The most distinctive residue of this site is a phenylalanine at the start of a helix, a greasy ring in a stretch otherwise rich in charged side chains. It belongs to an autophagy-related protein from flowering plants (Mesangiospermae), the target here. The binder is an antibody Fv, a heavy and a light variable domain.

Target sequence: MKQKLISFKDEFSFGERLAESRDIVAKYPDRVPVIVERFSRSDLPDMEKRKYLVPKDMSVGQFIHILSSRLHLTPGKALFVFVKNTLPQTASLMDSVYGSYKDEDGFLYMCYSSEKTFG

Starting binder sequence: VH: EVQLVESGPGLVKPSETLSLTCTVSRFSISGDYWTWIRQPPGKGLEWIGGIIGSSLTYYSSWAKSRVTISVDTSKNQFSLKLSSVTAADTAVYYCARGSFSGKKRHFTPDLWGQGTLVTVSS VL: DIQMTQSPSSLSASVGDRVTITCQSIKSINSRSIGWYQQKPGKAPKLLIYEASTLESGVPSRFSGSGSGTDFTLTISSLQPEDFATYYCAGELFRSAVYTFGQGTKVEIK

Co-folded model of the target and the binder:
Amino acid sequence: MKQKLISFKDEFSFGERLAESRDIVAKYPDRVPVIVERFSRSDLPDMEKRKYLVPKDMSVGQFIHILSSRLHLTPGKALFVFVKNTLPQTASLMDSVYGSYKDEDGFLYMCYSSEKTFG
Amino acid sequence: EVQLVESGPGLVKPSETLSLTCTVSRFSISGDYWTWIRQPPGKGLEWIGGIIGSSLTYYSSWAKSRVTISVDTSKNQFSLKLSSVTAADTAVYYCARGSFSGKKRHFTPDLWGQGTLVTVSS
Amino acid sequence: DIQMTQSPSSLSASVGDRVTITCQSIKSINSRSIGWYQQKPGKAPKLLIYEASTLESGVPSRFSGSGSGTDFTLTISSLQPEDFATYYCAGELFRSAVYTFGQGTKVEIK
Repeated sequence: MKQKLISFKDEFSFGERLAESRDIVAKYPDRVPVIVERFSRSDLPDMEKRKYLVPKDMSVGQFIHILSSRLHLTPGKALFVFVKNTLPQTASLMDSVYGSYKDEDGFLYMCYSSEKTFG
Repeated sequence: EVQLVESGPGLVKPSETLSLTCTVSRFSISGDYWTWIRQPPGKGLEWIGGIIGSSLTYYSSWAKSRVTISVDTSKNQFSLKLSSVTAADTAVYYCARGSFSGKKRHFTPDLWGQGTLVTVSS
Repeated sequence: DIQMTQSPSSLSASVGDRVTITCQSIKSINSRSIGWYQQKPGKAPKLLIYEASTLESGVPSRFSGSGSGTDFTLTISSLQPEDFATYYCAGELFRSAVYTFGQGTKVEIK
């Protein structure tokens, strides 16, 4: 296994993260800013890009499909995407998940795993 | 070039509300982080809270129940209200800017007012 | 209650001395949020160092900062008469919007 990358919250200060998310929301009002990172104990690969501008009207299921493609996962390989220890419904819109779960810094944080449980 | 000036009553009675205003000159208040810090006599610096824009506020844990920070963009001012004061709230109160927009994107206060002493006494 | 602790609380030094002040936190702090301040009696604090090691404009090069994780250091390479003051570290606690100051370090003339 390769070394875990430095997390977005560890790499950037709160002020920097908040400034960036506010810039994104102002410039792209039809999108939501999302940070996607690997769950630390998962056997899935790290994603090279962790910051996504996701259309508000995209479903969680559509977004998971995009992430699976970017991870180059084989058909049938499980991918679970969590928000604050919860699996959001795949039919939910990303705007709804953003409104319910965005961080104080203005980003929505999601983590991914090959398993349906934390831990 | 940019100046911050605190104003408000220097004496406040116990149980009343301490109210201060910071007037910002030569710079638009919108787009940056504006914060209040206090220093009790002979003691260290204590962060109270801050504001971005007109509504996005952050407070220290002790301040959340007693403090309101607000902005008046038409007057280029931001304000501190601290309710239910006691003698422990006697301090020099500073307003300060964190360079949030532009090239510096931190909550680190980089420009400070001169401070104003507020004494809580009957 | 104490989230960031400076060492020493005070020190005496002579002009020309190298002075080192440390700031230690209970939990790891993002170094990009760390600042160092100088305060003289009756005056507002003045920012010296931000992002742990970046010198603020107009601050003499004898000041430097370093560190990461839980340990940060301010160094004055050759103390000058105008450097006798109280110094504070400050930063964001635990990845949050909560900002805090160390208790301060008083640098006095010997």

Binder residues carry the prefix H: or L: for their chain, and residues without a prefix belong to the target. Numbers simply count along each chain. No laboratory affinities support anything below: structures and outcomes alike are computed, not measured.

The phenylalanine is F14. In the starting model, H:Y58 and H:F107 pack on it from the heavy chain, L:E92 and L:A97 from the light chain. L18, one helical turn along, receives H:I52, H:L56, H:Y58, H:F100 and H:F107. Around this greasy patch lie charged pairs: H:R105 with D23, L:R32 with E16, and L:R95 with D10. Each mutant below is compared with the reference, meaning the best design so far, which at first is the starting design.

Consider Y to H at position H:58, in CDR-H2. Relative to the reference, the predicted affinity for the target is lowered. H:Y58 packs on both F14 and L18. H:H58 loses both contacts and hydrogen-bonds to E104 instead. A likely reason is that histidine, smaller and more polar, covers the greasy patch less well. The reference stays as it was.

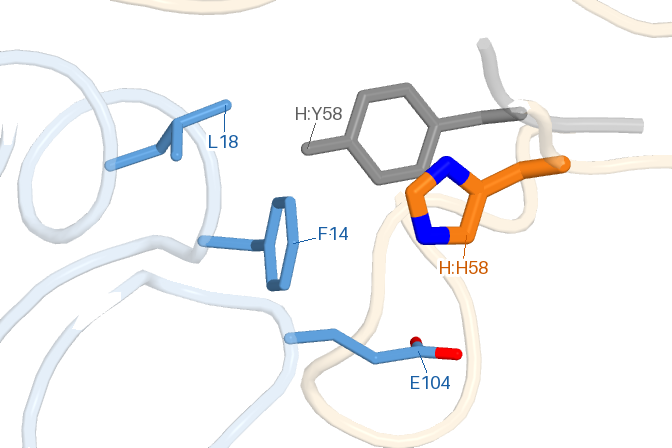
Close-up of Y to H at position H:58, with the old side chain in gray, the new one in orange and target residues F14, L18 and E104 in blue. Each close-up shows one of several predicted models, with close polar atoms joined by dashes; some don't hold up in repeat predictions, and the text doesn't count them.

Looking at L to R at position H:56, also in CDR-H2, the predicted binding verdict is unfavorable. H:L56 packs on L18. H:R56 gives that up, and its side chain hydrogen-bonds to the backbone of E104, while H:Y58 gains a similar bond. The new arginine also sits near K102, so repulsion between two positive charges may outweigh the added bonds. The edit is not kept.

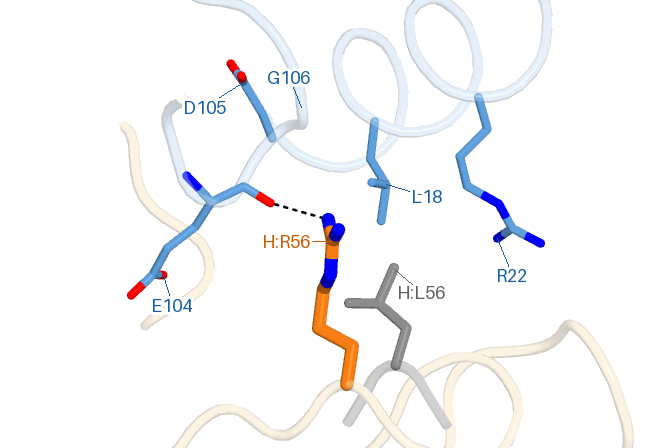
Close-up of L to R at position H:56, with target residues L18, R22, E104, D105 and G106.

L to P at position H:56 leaves the modelled hold on the target, versus the reference, about as it was. The proline loses the packing on L18 and makes only slight contact with R22. The hydrogen bond between L:R95 and S7 disappears as well. Since the prediction hardly moves, the leucine's packing on L18 probably contributes little. The reference keeps its leucine.

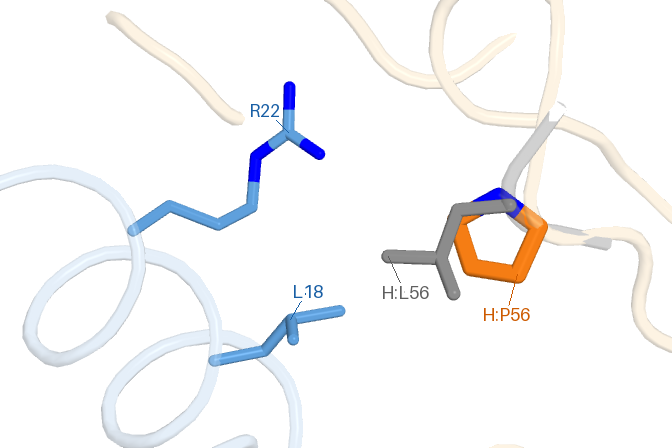
Close-up of L to P at position H:56, with target residues L18 and R22.

Per the model, binding after S to Y at position L:96, relative to the reference, moves downward. This CDR-L3 residue only grazes F14 as serine, and the much larger tyrosine also does no more than graze it. The added ring therefore brings no new packing, perhaps because there is little room for it to settle. The contacts don't explain the loss any further, and serine stays.

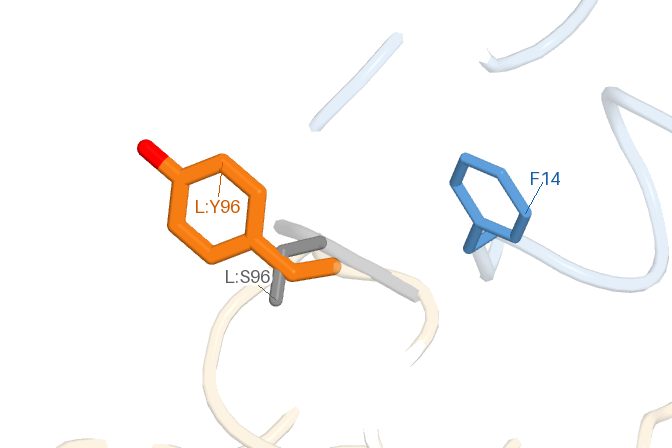
Close-up of S to Y at position L:96, with target residue F14.

Take a double mutant in CDR-L3: E to G at position L:92 with S to A at position L:96. Its predicted affinity is far lower than that of the reference. L:E92 packs on S13 and F14, and its side chain hydrogen-bonds to the backbones of F14 and G15. Glycine has no side chain to do either job, which may contribute, but the two edits are not separated. The model also fails to place this mutant with confidence, so its new contacts can't be read. Neither edit is kept.

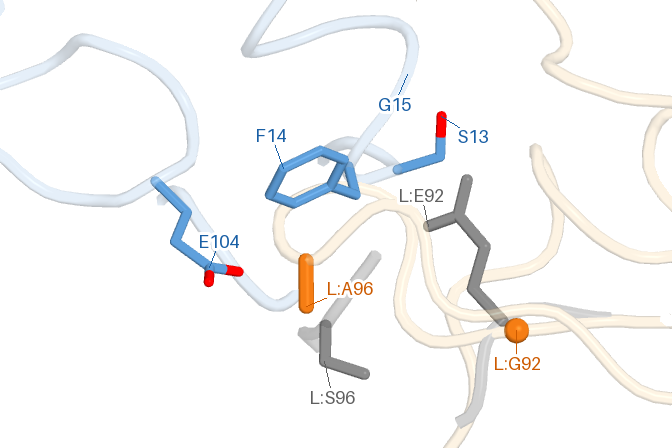
Close-up of E to G at position L:92 and S to A at position L:96, laid onto the earlier design's pose, with target residues S13, F14, G15 and E104.

Swapping in Y to W at position H:58 is predicted to leave the binder a stronger binder of the target. H:W58 packs on F14 and L18, just as the tyrosine does. Elsewhere contacts are lost: H:I52 no longer packs on L18 or R22, and L:E92 drops its bond to the backbone of G15. The contact list alone therefore doesn't account for the gain, though tryptophan's larger aromatic surface suits a greasy patch. This edit is carried forward, and the reference now has H:W58.

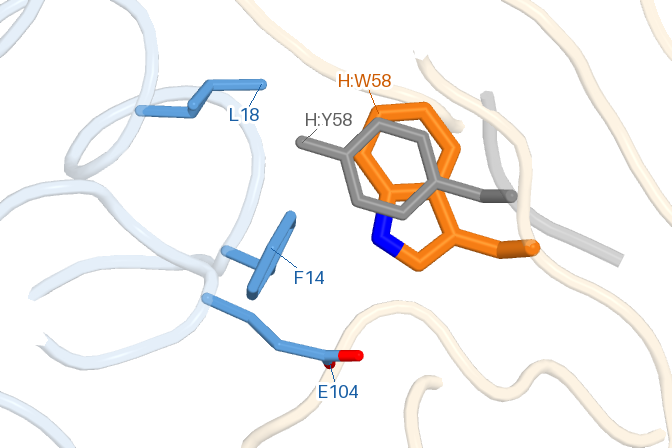
Close-up of Y to W at position H:58, with target residues F14, L18 and E104.

Consider R to W at position H:105, in CDR-H3. Relative to the reference, the predicted affinity is greatly lowered. H:R105 does several jobs: a salt bridge with D23, a side-chain hydrogen bond to the backbone of A19, a backbone-to-backbone bond with E16, and packing on A19. Only the packing survives in H:W105, and H:F100 also loses its contacts with G15 and L18. Tryptophan carries no charge to pair with D23, a plausible main cost. The arginine stays.

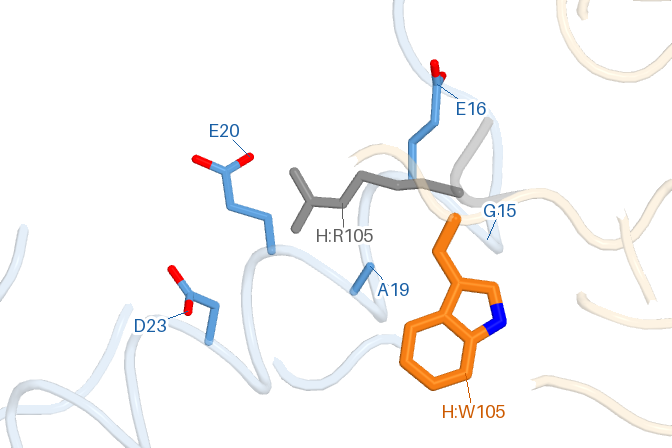
Close-up of R to W at position H:105, with target residues G15, E16, A19, E20 and D23.

Looking at E to D at position L:92, the predicted binding verdict is unfavorable. In the reference, L:E92 packs on F14 and its side chain hydrogen-bonds to that residue's backbone. L:D92 has the same charge but only brushes F14, and the bond is gone. Aspartate is one carbon shorter, so reach probably matters here as well as charge. Glutamate stays.

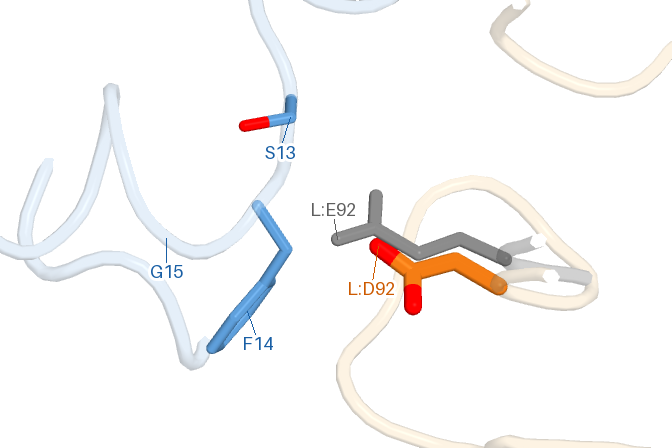
Close-up of E to D at position L:92, with target residues S13, F14 and G15.

E to F at position L:92 together with A to W at position L:97 leaves the modelled hold on the target, versus the reference, much looser. Both original residues pack on F14, and L:E92 also bonds to its backbone. Phenylalanine cannot make that side-chain hydrogen bond, and tryptophan is far bulkier than alanine, so either edit could be costly. The mutant has no reliable pose, and nothing here tells the two apart. Both are dropped.

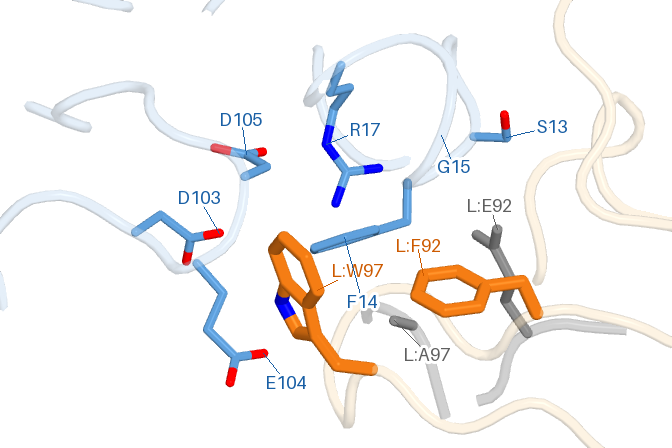
Close-up of A to W at position L:97 and E to F at position L:92, laid onto the earlier design's pose, with target residues S13, F14, G15, R17, D103, E104 and D105.

Per the model, binding after I to L at position H:52 and N to D at position L:30, relative to the reference, moves sharply downward. H:I52 makes only slight contact with L18 and R22. L:N30, in CDR-L1, packs on D10 and hydrogen-bonds through its side chain to the backbones of K9 and F12. Placing an acid beside the acidic D10 may hurt, but the edits come as a pair and the mutant's pose is uncertain. The reference is unchanged.

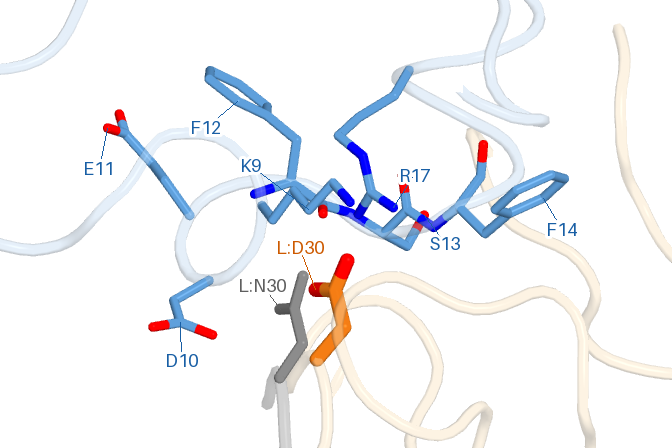
Close-up of N to D at position L:30, laid onto the earlier design's pose, with target residues K9, D10, E11, F12, S13, F14 and R17.

Next is a mutant with L to Q at position H:56 and N to G at position L:30; its predicted affinity is increased relative to the reference. H:Q56 hydrogen-bonds through its side chain to the backbone of E104, where the leucine only grazed R22. H:W58 now packs on E104 and hydrogen-bonds to it, but leaves L18. L:G30 gives up the asparagine's bonds and barely meets D10. Glutamine may help by being polar without adding a charge near K102, yet the pair can't be split. Both edits are carried forward.

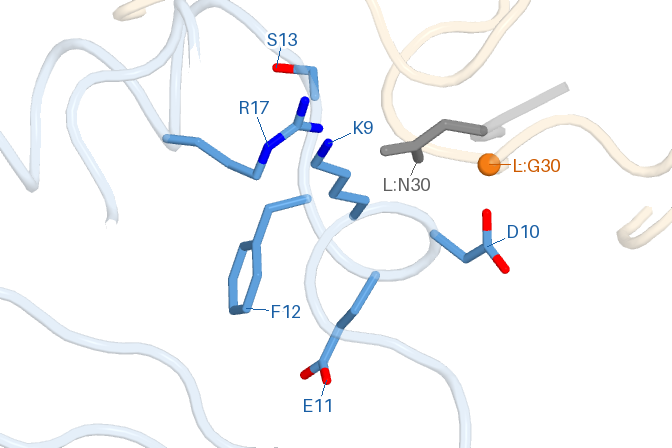
Close-up of N to G at position L:30, with target residues K9, D10, E11, F12, S13 and R17.

Swapping in G to E at position L:30 is predicted to leave the binder a much weaker binder of the target. L:E30 packs on S13, and there are other gains: H:W58 returns to L18, H:I52 packs on R22, and L:R32 bonds to the backbone of E11. Against these, H:W58 stops packing on E104 and H:F107 leaves G15. A negative charge near D10 and E11 is a likely source of repulsion. Glycine stays.

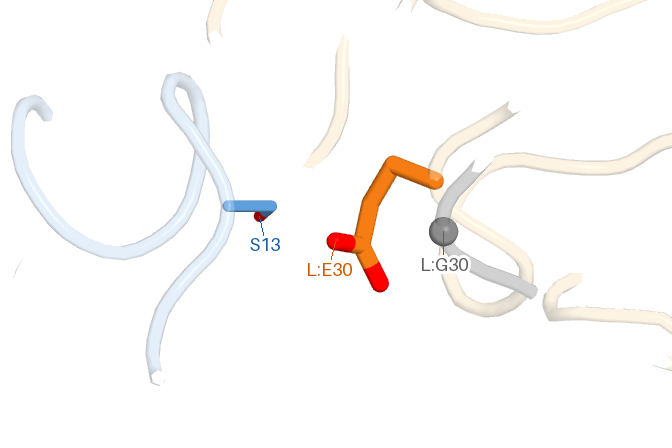
Close-up of G to E at position L:30, with the old binder laid onto the new pose and target residue S13.

Consider H to S at position H:106 with R to I at position L:32. Relative to the reference, the predicted affinity is greatly lowered. H:H106 only skims G15, whereas L:R32 packs on F12 and E16 and forms a salt bridge with E16. Isoleucine cannot make that bridge, which may account for some of the loss, though the edits are not tested apart. The mutant's pose is also unreliable. Neither edit is kept.

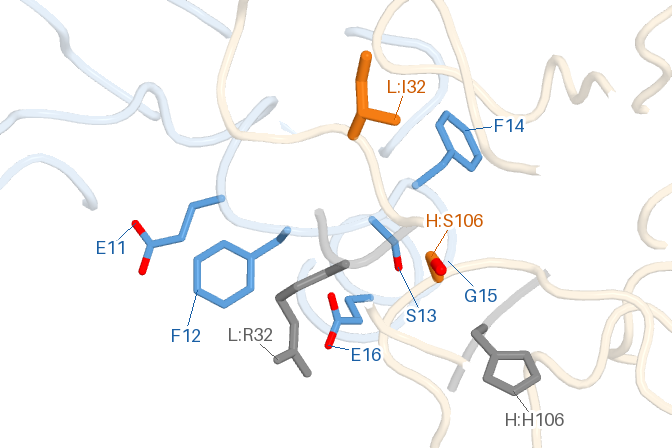
Close-up of R to I at position L:32 and H to S at position H:106, laid onto the earlier design's pose, with target residues E11, F12, S13, F14, G15 and E16.

Looking at R to H at position L:32 plus R to D at position L:95, the predicted binding verdict is strongly unfavorable. L:H32 still packs on E16 and bonds to the backbone of E11, but the salt bridge is lost. L:R95 pairs with D10; L:D95 pairs with K9 and R17 instead, and lies near the like-charged D103. Reversing a charge beside acidic residues is a plausible cost, shared in unknown proportion with the other edit. Both arginines stay.

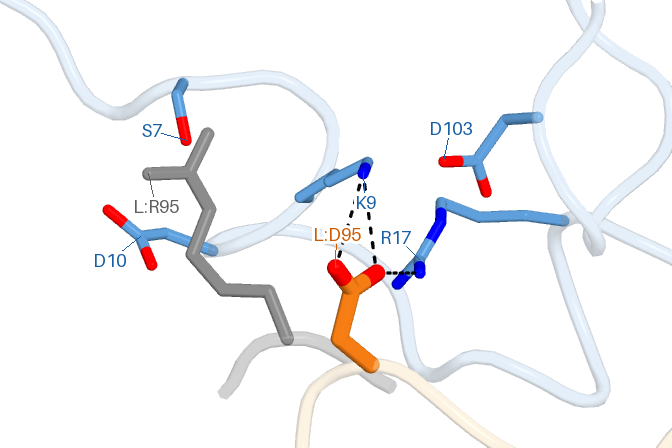
Close-up of R to D at position L:95, with target residues S7, K9, D10, R17 and D103.

S to D at position L:96 leaves the modelled hold on the target, versus the reference, much looser. The aspartate only grazes F14, as the serine does. Around it, L:E92 trades its bond to the backbone of F14 for one to G15, and H:W58 moves its packing from E104 to L18. A charge next to a greasy ring is a poor match, though the contacts alone don't explain so large a drop. Serine stays.

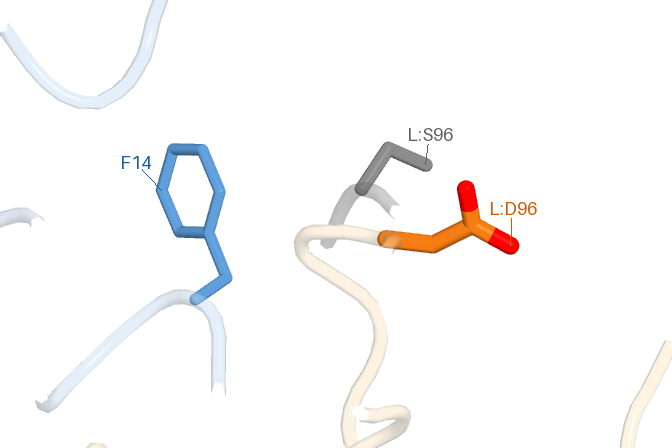
Close-up of S to D at position L:96, with target residue F14.

Per the model, binding after F to L at position H:107 and E to N at position L:92, relative to the reference, moves sharply downward. H:F107 packs on F14, G15 and L18, while L:E92 packs on F14 and bonds to its backbone. Leucine lacks the aromatic ring and asparagine lacks the charge, so either could contribute. No dependable pose exists to show which contacts survive. Both edits are dropped.

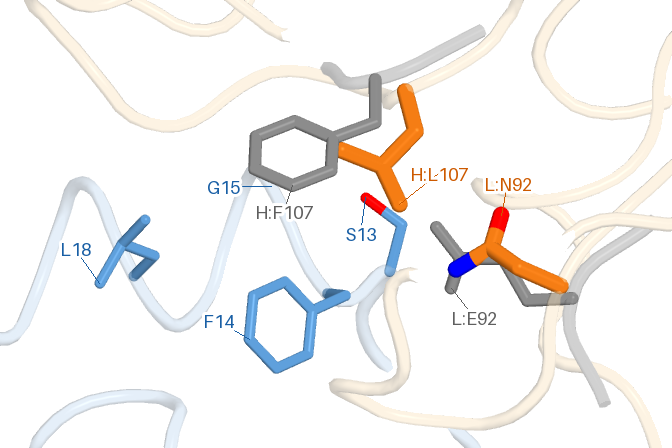
Close-up of F to L at position H:107 and E to N at position L:92, laid onto the earlier design's pose, with target residues S13, F14, G15 and L18.

Last comes a mutant with F to W at position H:107 and S to G at position L:96; its predicted affinity is far lower than that of the reference. H:W107 keeps its packing on F14 and G15 but loses L18. L:G96 still only grazes F14. Tryptophan may be too large for a place that phenylalanine fills, but the glycine edit could matter too. The reference stands.

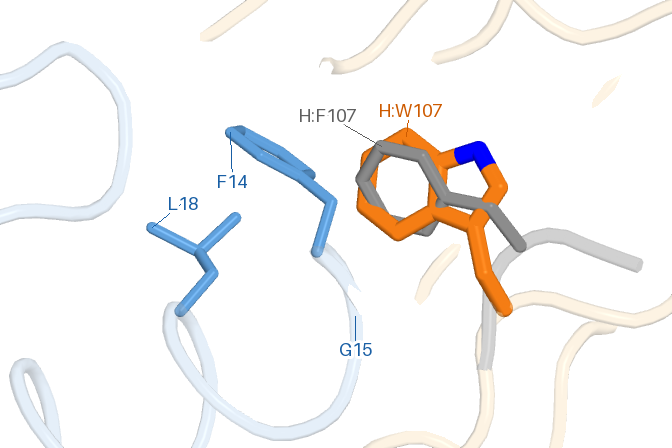
Close-up of F to W at position H:107, with target residues F14, G15 and L18.

The best design overall is therefore the one with H:W58, H:Q56 and L:G30, predicted to bind far better than the starting design.

Final binder sequence: VH: EVQLVESGPGLVKPSETLSLTCTVSRFSISGDYWTWIRQPPGKGLEWIGGIIGSSQTWYSSWAKSRVTISVDTSKNQFSLKLSSVTAADTAVYYCARGSFSGKKRHFTPDLWGQGTLVTVSS VL: DIQMTQSPSSLSASVGDRVTITCQSIKSIGSRSIGWYQQKPGKAPKLLIYEASTLESGVPSRFSGSGSGTDFTLTISSLQPEDFATYYCAGELFRSAVYTFGQGTKVEIK

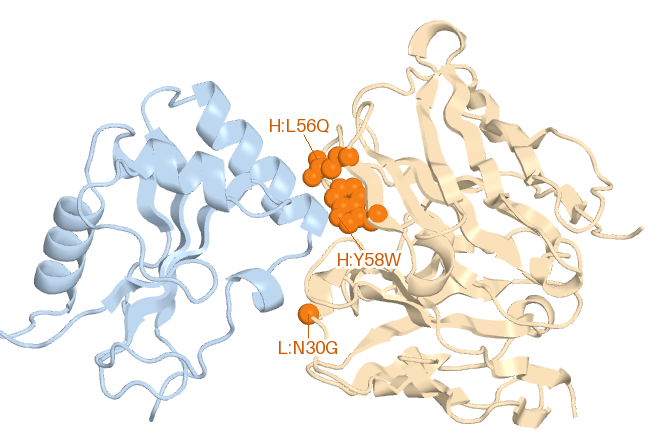
The whole final complex, with the target in pale blue, the binder in pale orange and the side chains that differ from the start as orange spheres.

What does this target want from a binder? The predictions favor a greasy, aromatic center with well-placed charges around it. At H:58, facing F14, they favor a broad aromatic side chain: tryptophan over tyrosine, and tyrosine over histidine. At H:107, phenylalanine is the safest choice, although both replacements were tried alongside other edits.

H:R105 looks essential, since it answers D23 and losing it alone is very costly. L:R32 and L:R95 face E16 and D10, and the predictions favor keeping both positive, with the doubt that neither was tested alone. L:E92 needs both its acid and its length, as even aspartate falls short.

Some positions call for restraint. L:96 is best left as a small, neutral serine, since tyrosine and aspartate each do worse alone. At L:30, acids are best avoided near D10 and E11; glycine is accepted, but its own share of the gain is unknown. At H:56, a neutral side chain is favored over arginine, and glutamine is the leading choice, though it arrived together with the glycine.